User: What surface does this antibody Fv cover on its target, an MmcQ-like protein from Bacteroidota?

Target: MEAEEIRNYCLNKKGVTEGFPFDETTLVFKVGGKMFLLMALEKQPLVFSAKNTADYNEELREQYSQISGAYHMNKTHWNSIICEGLKPEFIKKLIDDSYQLVYESLTKKIKLEINK

Starting Fv: VH: EVQLVQSGAEVKKPGSSVKVSCKASGYTSGRYGFSWVRQAPGQGLEWMGEINILSKSPYYAQKFQGRVTITADESTSTAYMELSSLRSEDTAVYYCARTPYSNRYYFQYWGQGTLVTVSS VL: NFMLTQPHSVSESPGKTVTISCTRSSGKSRKLRVQWYQQRPGSAPTTVIYRNNKRPSGVPDRFSGSIDSSSNSASLTISGLKTEDEADYYCQSYVIDDFDIVFGGGTKLTVL

Co-folded model of the target and the binder:
């Protein structure tokens, strides 16, 4: 998947915003004000960071050399994911997982606002 | 504890379709998935597909691609499986199972099963 | 795709130990990950082992699971056999990026 495809996939989700809160090259996607995906636009091959559960992250990192603990994030829950060699549907699933985890951490008020 | 209750047994003609429902009670948060597994008489378990209750993104086993449609209603915590173009070899017990978010391959809770009989 | 091979049947006496094997077909480089399900006659399956060796709440510790990477196989071990353990046992495995889930053919455990 290319960076623009990932961007469009993230933006099609409810309550998603994008921005550059840290620098000019790290595109960040948020749901309800919380980050769920970071994409390094200048890196080749393309890399993004996404959240998953501790148990699943252990399995993902064992199975895929493309997947490791995120360098600047909580490594228990955040992965660094190299897109090269991964199937698009698998990348989409990893994005969905991160969105869902962050969405579920939101307050009921924020969830209601997103679903209006 | 989560309980899964499926719709009742059905008798169908070849060429028709069947839609089986699976309602989860107890824990209702959107951090889970439903998977569908069937078992023909005297045979083993066969995975058909899955859906995440929140994203509503289904994934189907290759064998059933084009014949199976899996949907979900988050407001009622209910998943549905529809199998079209039924044949006699589709006679089976159809199970739903609920998966935890942390392991979509772990069928943690199982429904009671729905017998679908396809006969002429 | 891959296959999981289980023995058709096994039997053992109450109080003894039985091991049920599950062998993945060759040609897969991914690490083997399995769940184990118990199905009593006329009942839905229930999970007895997930992610190779973990037990769900309520499953007795006499149920255990293991992996042998050199033989590309998994094992379910049931110690202190009870007559209530008489059931069909299915292993299940997967390849994460293919989204496919595969069951073994099942093993009928008879407790004599």
């Amino acid at each position: 998947m290319e960076a623009e495809e990932i961007r469009n996939y993230c933006l099609n989700k409810k309550g998603v915003t994008e921005g550059f809160p840290f620098d000019e090259t790290t595109l960040v996607f948020k749901v309800g004000g919380k980050m769920f995906l970071l994409m390094a636009l200048e890196k080749q091959p393309l890399v993004f960071s996404a959240k998953n559960t501790a148990d699943y992250n252990e399995e993902l990192r064992e199975q895929y050399s493309q997947i490791s603990g995120a360098y600047h994030m909580n490594k228990t829950h955040w992965n660094s994911i190299i897109c090269e060699g991964l199937k698009p549907e698998f990348i989409k699933k990893l994005i969905d997982d991160s969105y869902q985890l962050v969405y579920e951490s939101l307050t009921k008020k924020i969830k209601l606002e997103i679903n209006k | 504890e989560v309980q899964l209750v499926q719709s009742g047994a059905e008798v169908k003609k070849p060429g028709s379709s069947v839609k089986v429902s699976c309602k989860a009670s107890g824990y209702t948060s959107g951090r889970y998935g439903f998977s569908w597994v069937r078992q023909a008489p005297g045979q083993g378990l066969e995975w058909m597909g899955e859906i995440n209750i929140l994203s509503k993104s289904p994934y189907y086993a290759q064998k059933f691609q084009g014949r199976v449609t899996i949907t979900a209603d988050e407001s009622t915590s209910t998943a549905y499986m529809e199998l079209s173009s039924l044949r006699s070899e589709d006679t089976a017990v159809y199970y739903c199972a609920r998966t935890p978010y942390s392991n979509r391959y772990y069928f943690q809770y199982w429904g009671q099963g729905t017998l679908v009989t396809v006969s002429s | 795709n891959f296959m999981l091979t289980q023995p058709h049947s096994v039997s053992e006496s109450p109080g003894k130990t039985v091991t049920i094997s599950c062998t993945r077909s060759s040609g897969k480089s991914r690490k083997l990950r399995v769940q184990w399900y118990q199905q009593r006659p006329g009942s839905a399956p229930t999970t007895v082992i997930y992610r190779n060796n973990k037990r769900p709440s309520g499953v007795p510790d006499r149920f255990s699971g293991s992996i042998d990477s050199s033989s590309n196989s998994a094992s379910l071990t049931i110690s202190g056999l009870k007559t209530e353990d008489e059931a069909d046992y299915y292993c299940q495995s997967y390849v994460i990026d293919d989204f496919d889930i595969v069951f073994g053919g099942g093993t009928k455990l008879t407790v004599l």

Advisor: It covers a mostly helical face that mixes acidic side chains with aromatic rings and lysines. Every structure and binding effect discussed here is computed rather than measured. Numbering runs sequentially along each chain, not by an antibody scheme.

User: Heavy-chain Tyr59 touches target Lys93, heavy-chain Tyr101 touches target Thr53, Asp97, Gln100 and Leu101, and light-chain Lys31's backbone hydrogen-bonds to target Gln63. Should glutamate, asparagine and threonine in their respective places be avoided?

Advisor: As a set, yes; predicted binding drops. Without a reliable pose, no single mutation can be blamed.

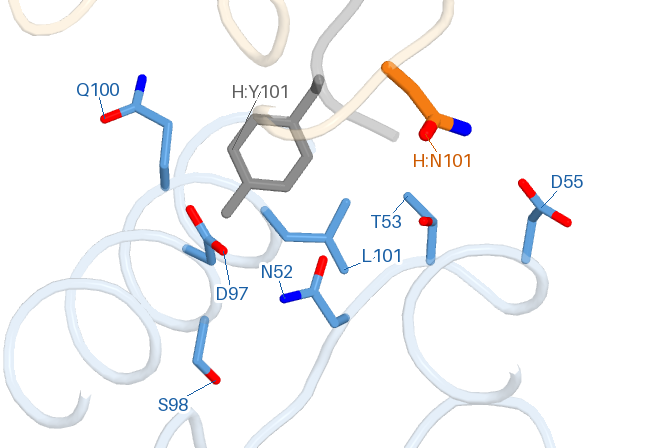
Asparagine (orange) in place of heavy-chain Tyr101 (gray), with target Thr53, Asp97, Gln100 and Leu101 (blue). Throughout, dashed lines are the polar contacts of just the one model drawn; only those that persist from model to model count as bonds in the text.

User: Heavy-chain Tyr105 grazes target Tyr56, while light-chain Arg51 bonds to target Asp55's backbone and pairs with Glu58. Is the binder improved by phenylalanine in place of Tyr105 and aspartate in place of Arg51?

Advisor: It appears not; modelled binding worsens sharply. The acidic patch plausibly repels aspartate.

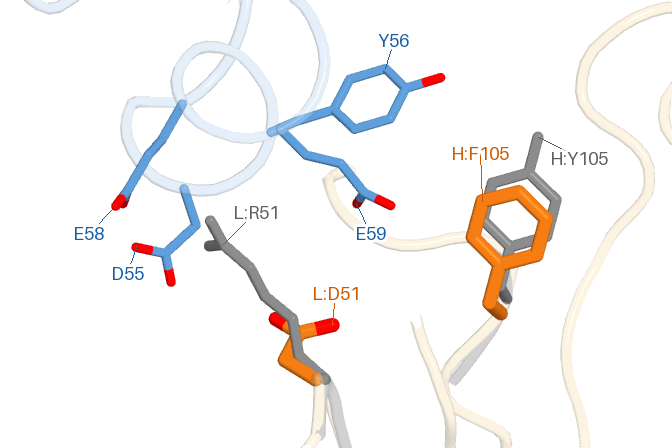
Aspartate in place of light-chain Arg51 and phenylalanine in place of heavy-chain Tyr105, with target Asp55, Tyr56 and Glu58.

User: Heavy-chain Ser57 has no stable contact, and light-chain Asp98 pairs with target Lys87. Would lysine and glutamine in their respective places, plus histidine in place of light-chain Arg51, tighten or loosen the grip?

Advisor: Loosen it, the prediction says. Losing two salt bridges may explain that.

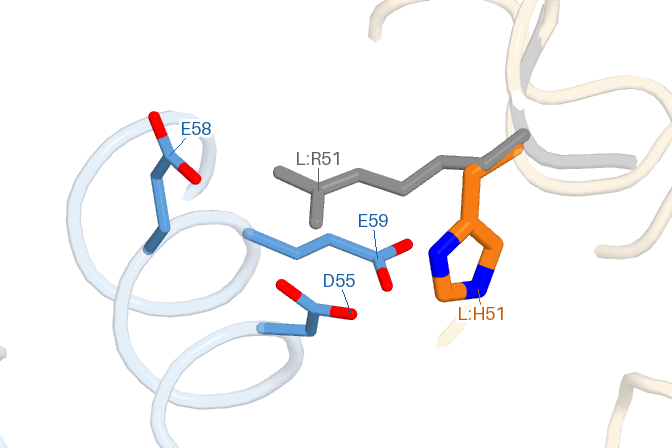
Histidine in place of light-chain Arg51, with target Asp55, Glu58 and Glu59.

User: Heavy-chain Ser102 brushes target Thr53 and Tyr56. With lysine there and asparagine in place of light-chain Asp98, is binding tightened or loosened?

Advisor: Greatly loosened, by the look of the prediction. Lysine may be too long, and asparagine lacks the charge to pair with target Lys87.

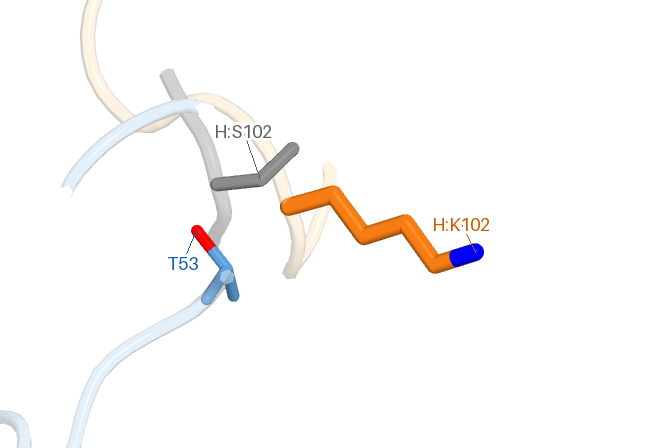
Lysine in place of heavy-chain Ser102, with target Thr53.

User: Heavy-chain Asn52 hydrogen-bonds to target Gln100, and light-chain Tyr94 to target Glu59. Should arginine in place of Asn52 with histidine in place of Tyr94 be avoided?

Advisor: Yes, computed binding drops. Both bonds probably depend on side-chain reach, which this mutant alters.

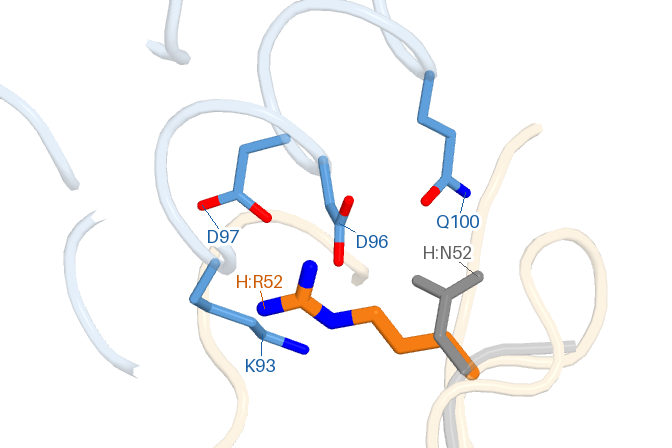
Arginine in place of heavy-chain Asn52, with target Asp96, Asp97 and Gln100.

User: Light-chain Arg30 contacts target Gln63 and Tyr64, and light-chain Ile96 nestles among target Glu59, Leu60, Tyr64 and Phe90. Is the binder improved by glycine and proline in their respective places, plus alanine in place of heavy-chain Tyr101?

Advisor: It appears not; predicted binding is far worse. One suspect is proline, which could bend the loop away from that largely hydrophobic patch.

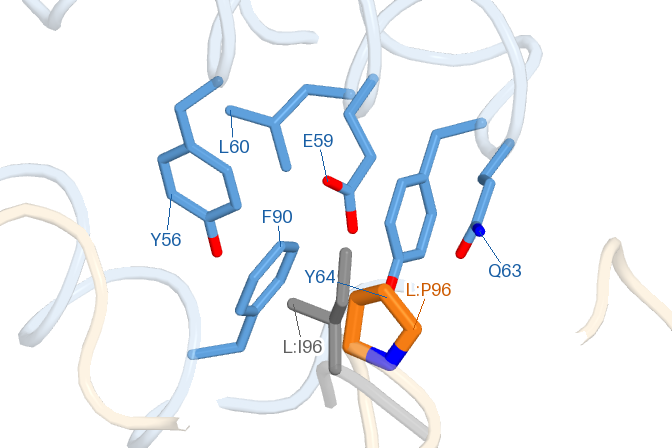
Proline in place of light-chain Ile96, with target Leu60, Tyr64 and Phe90.

User: Light-chain Phe99 rests against target Glu89 and Lys93. Would histidine there, with arginine in place of light-chain Lys31 and asparagine in place of light-chain Arg51, tighten or loosen the grip?

Advisor: Loosen it considerably, as modelled. Removing Arg51's charge again seems costly, though the other mutations may contribute.

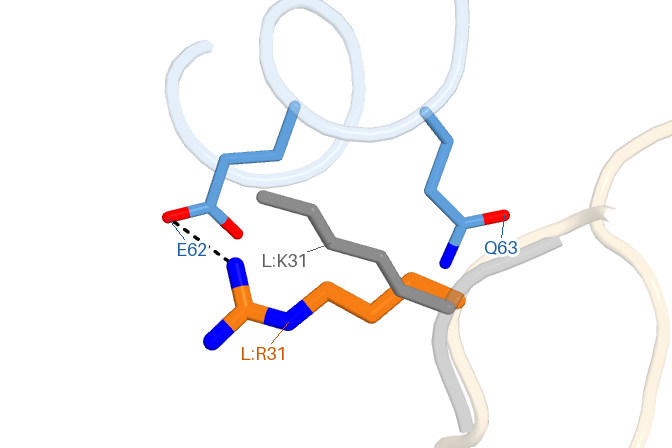
Arginine in place of light-chain Lys31, with target Glu62 and Gln63.

User: Heavy-chain Gly30's backbone hydrogen-bonds to target Gln100. With threonine there and leucine in place of light-chain Arg30, which bonds to target Gln63's backbone, is binding tightened or loosened?

Advisor: Tightened, going by the prediction, so this mutant replaces the starting design as the baseline. Threonine keeps the backbone bond and adds a hydrogen bond to target Glu104, while leucine simply leans on Gln63. The added bond may help, but neither mutation is tested alone.

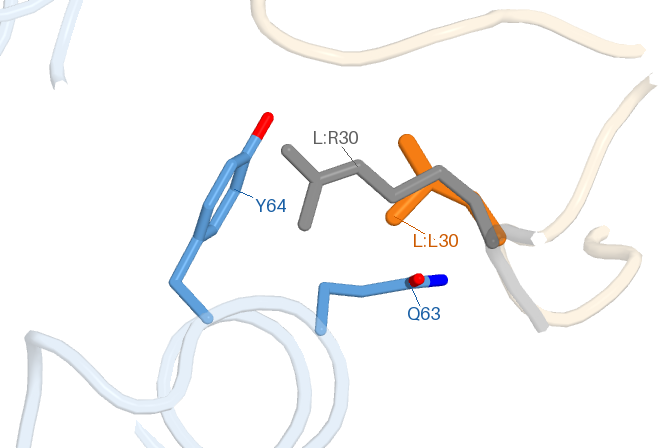
Leucine in place of light-chain Arg30, with target Gln63 and Tyr64.

User: Heavy-chain Ser102 now hydrogen-bonds to target Asn52. Light-chain Asp97 touches target Tyr64 and Phe90 and pairs with Lys87. Should tyrosine and glutamate in their respective places, plus proline in place of light-chain Ile96, be avoided?

Advisor: Yes, expected binding falls steeply. Tyrosine may crowd serine's site, and the light-chain mutations may unseat their loop.

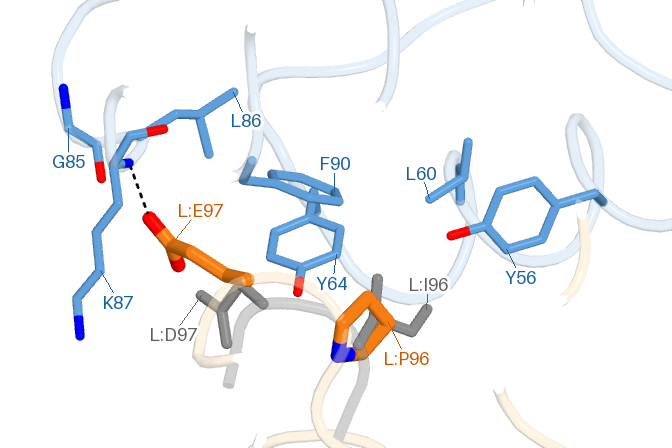
Glutamate and proline in place of light-chain Asp97 and Ile96, with target Tyr64, Lys87 and Phe90.

User: Heavy-chain Asn103 skims target Asp55 and Tyr56. Is the binder improved by tyrosines in place of heavy-chain Ser102 and Asn103, with proline in place of light-chain Ile96?

Advisor: It appears not; computed binding worsens greatly. The two mutations shared with the previous mutant are the likeliest causes.

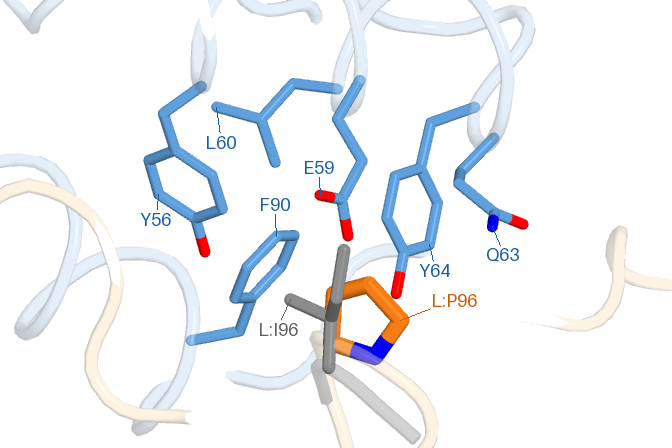
Proline in place of light-chain Ile96, with target Leu60, Gln63, Tyr64 and Phe90.

User: Would glutamine in place of the lightly engaged heavy-chain Asn103, with tryptophan in place of the salt-bridging light-chain Asp97, tighten or loosen the grip?

Advisor: Loosen it markedly, according to the prediction. Tryptophan gives up the charge pairing with target Lys87 and is probably too bulky.

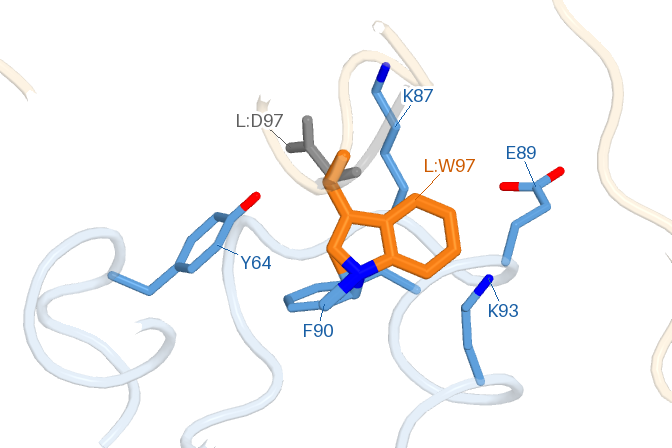
Tryptophan in place of light-chain Asp97, with target Tyr64, Lys87 and Phe90.

User: Heavy-chain Ser55 has no lasting contact, while heavy-chain Tyr101 bonds to target Asp97's backbone and touches Gln100 and Leu101. With leucine and alanine in their respective places, plus tyrosine in place of heavy-chain Asn103, is binding tightened or loosened?

Advisor: Tightened, as modelled, and all three mutations join the baseline. Leucine lies against target Asp96 and Tyr99, the new tyrosine hydrogen-bonds to target Glu59, and alanine only grazes target Thr53. The new contacts seem to outweigh any cost of losing the old ring.

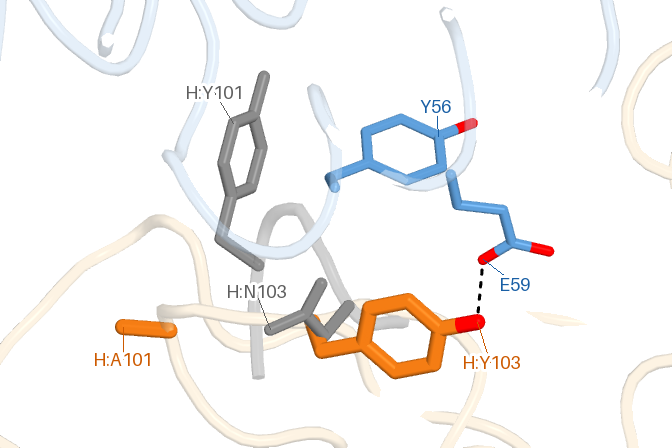
Alanine and tyrosine in place of heavy-chain Tyr101 and Asn103, with target Tyr56 and Glu59.

User: Heavy-chain Leu54 sits against target Tyr99, Gln100 and Tyr103, and heavy-chain Tyr105 against target Tyr56. Should phenylalanine and glycine in their respective places, plus glutamate in place of light-chain Asp97, be avoided?

Advisor: Yes, predicted binding drops sharply. Glycine removes an aromatic contact, and the two larger side chains may fit poorly.

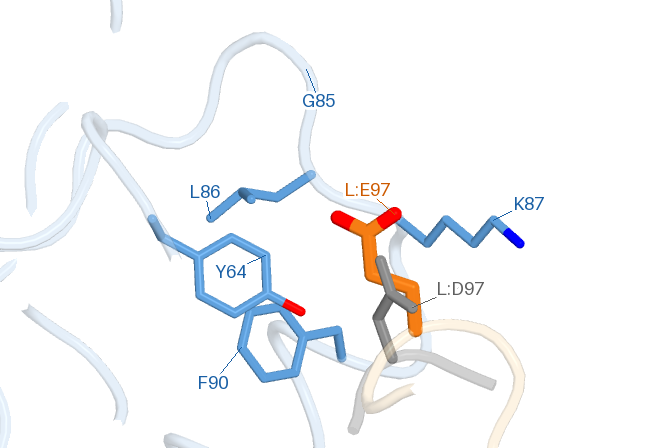
Glutamate in place of light-chain Asp97, with target Tyr64, Lys87 and Phe90.

User: Heavy-chain Arg31 touches target Gln100 and Leu101, and light-chain Leu30 touches target Gln63 and Tyr64. Is the binder improved by serine in place of Arg31 and glycine in place of Leu30?

Advisor: It appears so, by a large predicted margin, making this the baseline. Serine meets target Glu104, while glycine holds no regular contact. Elsewhere, light-chain Arg51 gains a salt bridge to target Glu59, and heavy-chain Arg104 no longer sits beside the like-charged target Lys93. The local contacts hardly explain the gain; perhaps smaller side chains let the interface settle better.

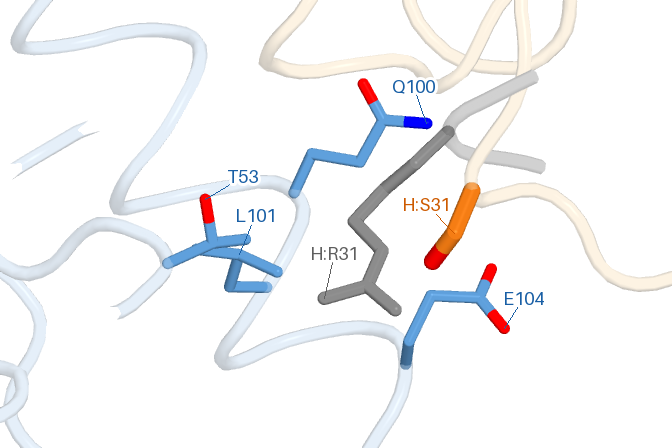
Serine in place of heavy-chain Arg31, with target Gln100, Leu101 and Glu104.

User: Which design comes out best?

Advisor: This baseline, predicted to bind far better than the start. It carries heavy-chain Thr30, Ser31, Leu55, Ala101 and Tyr103, plus light-chain Gly30.

Its sequence: VH: EVQLVQSGAEVKKPGSSVKVSCKASGYTSTSYGFSWVRQAPGQGLEWMGEINILLKSPYYAQKFQGRVTITADESTSTAYMELSSLRSEDTAVYYCARTPASYRYYFQYWGQGTLVTVSS VL: NFMLTQPHSVSESPGKTVTISCTRSSGKSGKLRVQWYQQRPGSAPTTVIYRNNKRPSGVPDRFSGSIDSSSNSASLTISGLKTEDEADYYCQSYVIDDFDIVFGGGTKLTVL

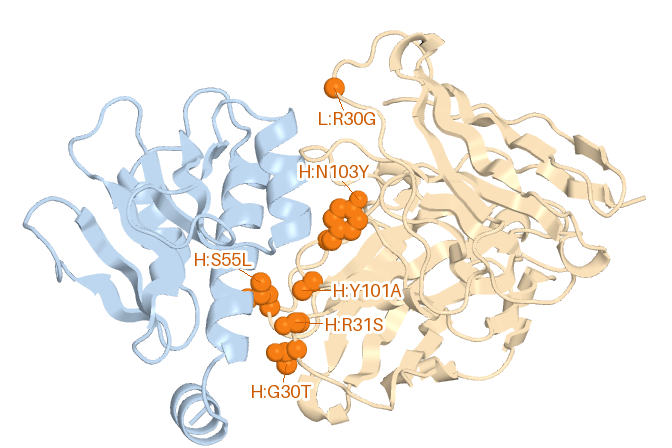
The final complex, with the target pale blue, the binder pale orange and side chains that differ from the start as orange spheres.

User: What does this target want from a binder?

Advisor: The predictions favor positive charge facing target Asp55, Glu58, Glu59 and Glu62, supplied by light-chain Lys31, Arg33 and Arg51. Tyrosines add hydrogen bonds there: light-chain Tyr94 and heavy-chain Tyr103 to target Glu59, and heavy-chain Tyr105 to target Tyr56.

Around target Tyr64 and Phe90, they favor the branched, hydrophobic light-chain Ile96, beside the short, acidic Asp97 that pairs with target Lys87. From target Asp96 to Glu104, they favor leucines at heavy-chain 54 and 55, hydrogen bonding from heavy-chain Thr30 and Asn52, and small side chains at heavy-chain 31 and 102.

They disfavor mutants that remove light-chain Arg51 or Asp98, put proline in place of light-chain Ile96, or enlarge light-chain Asp97 or heavy-chain Ser102. Since the mutations always come in groups, each single-position preference remains an inference.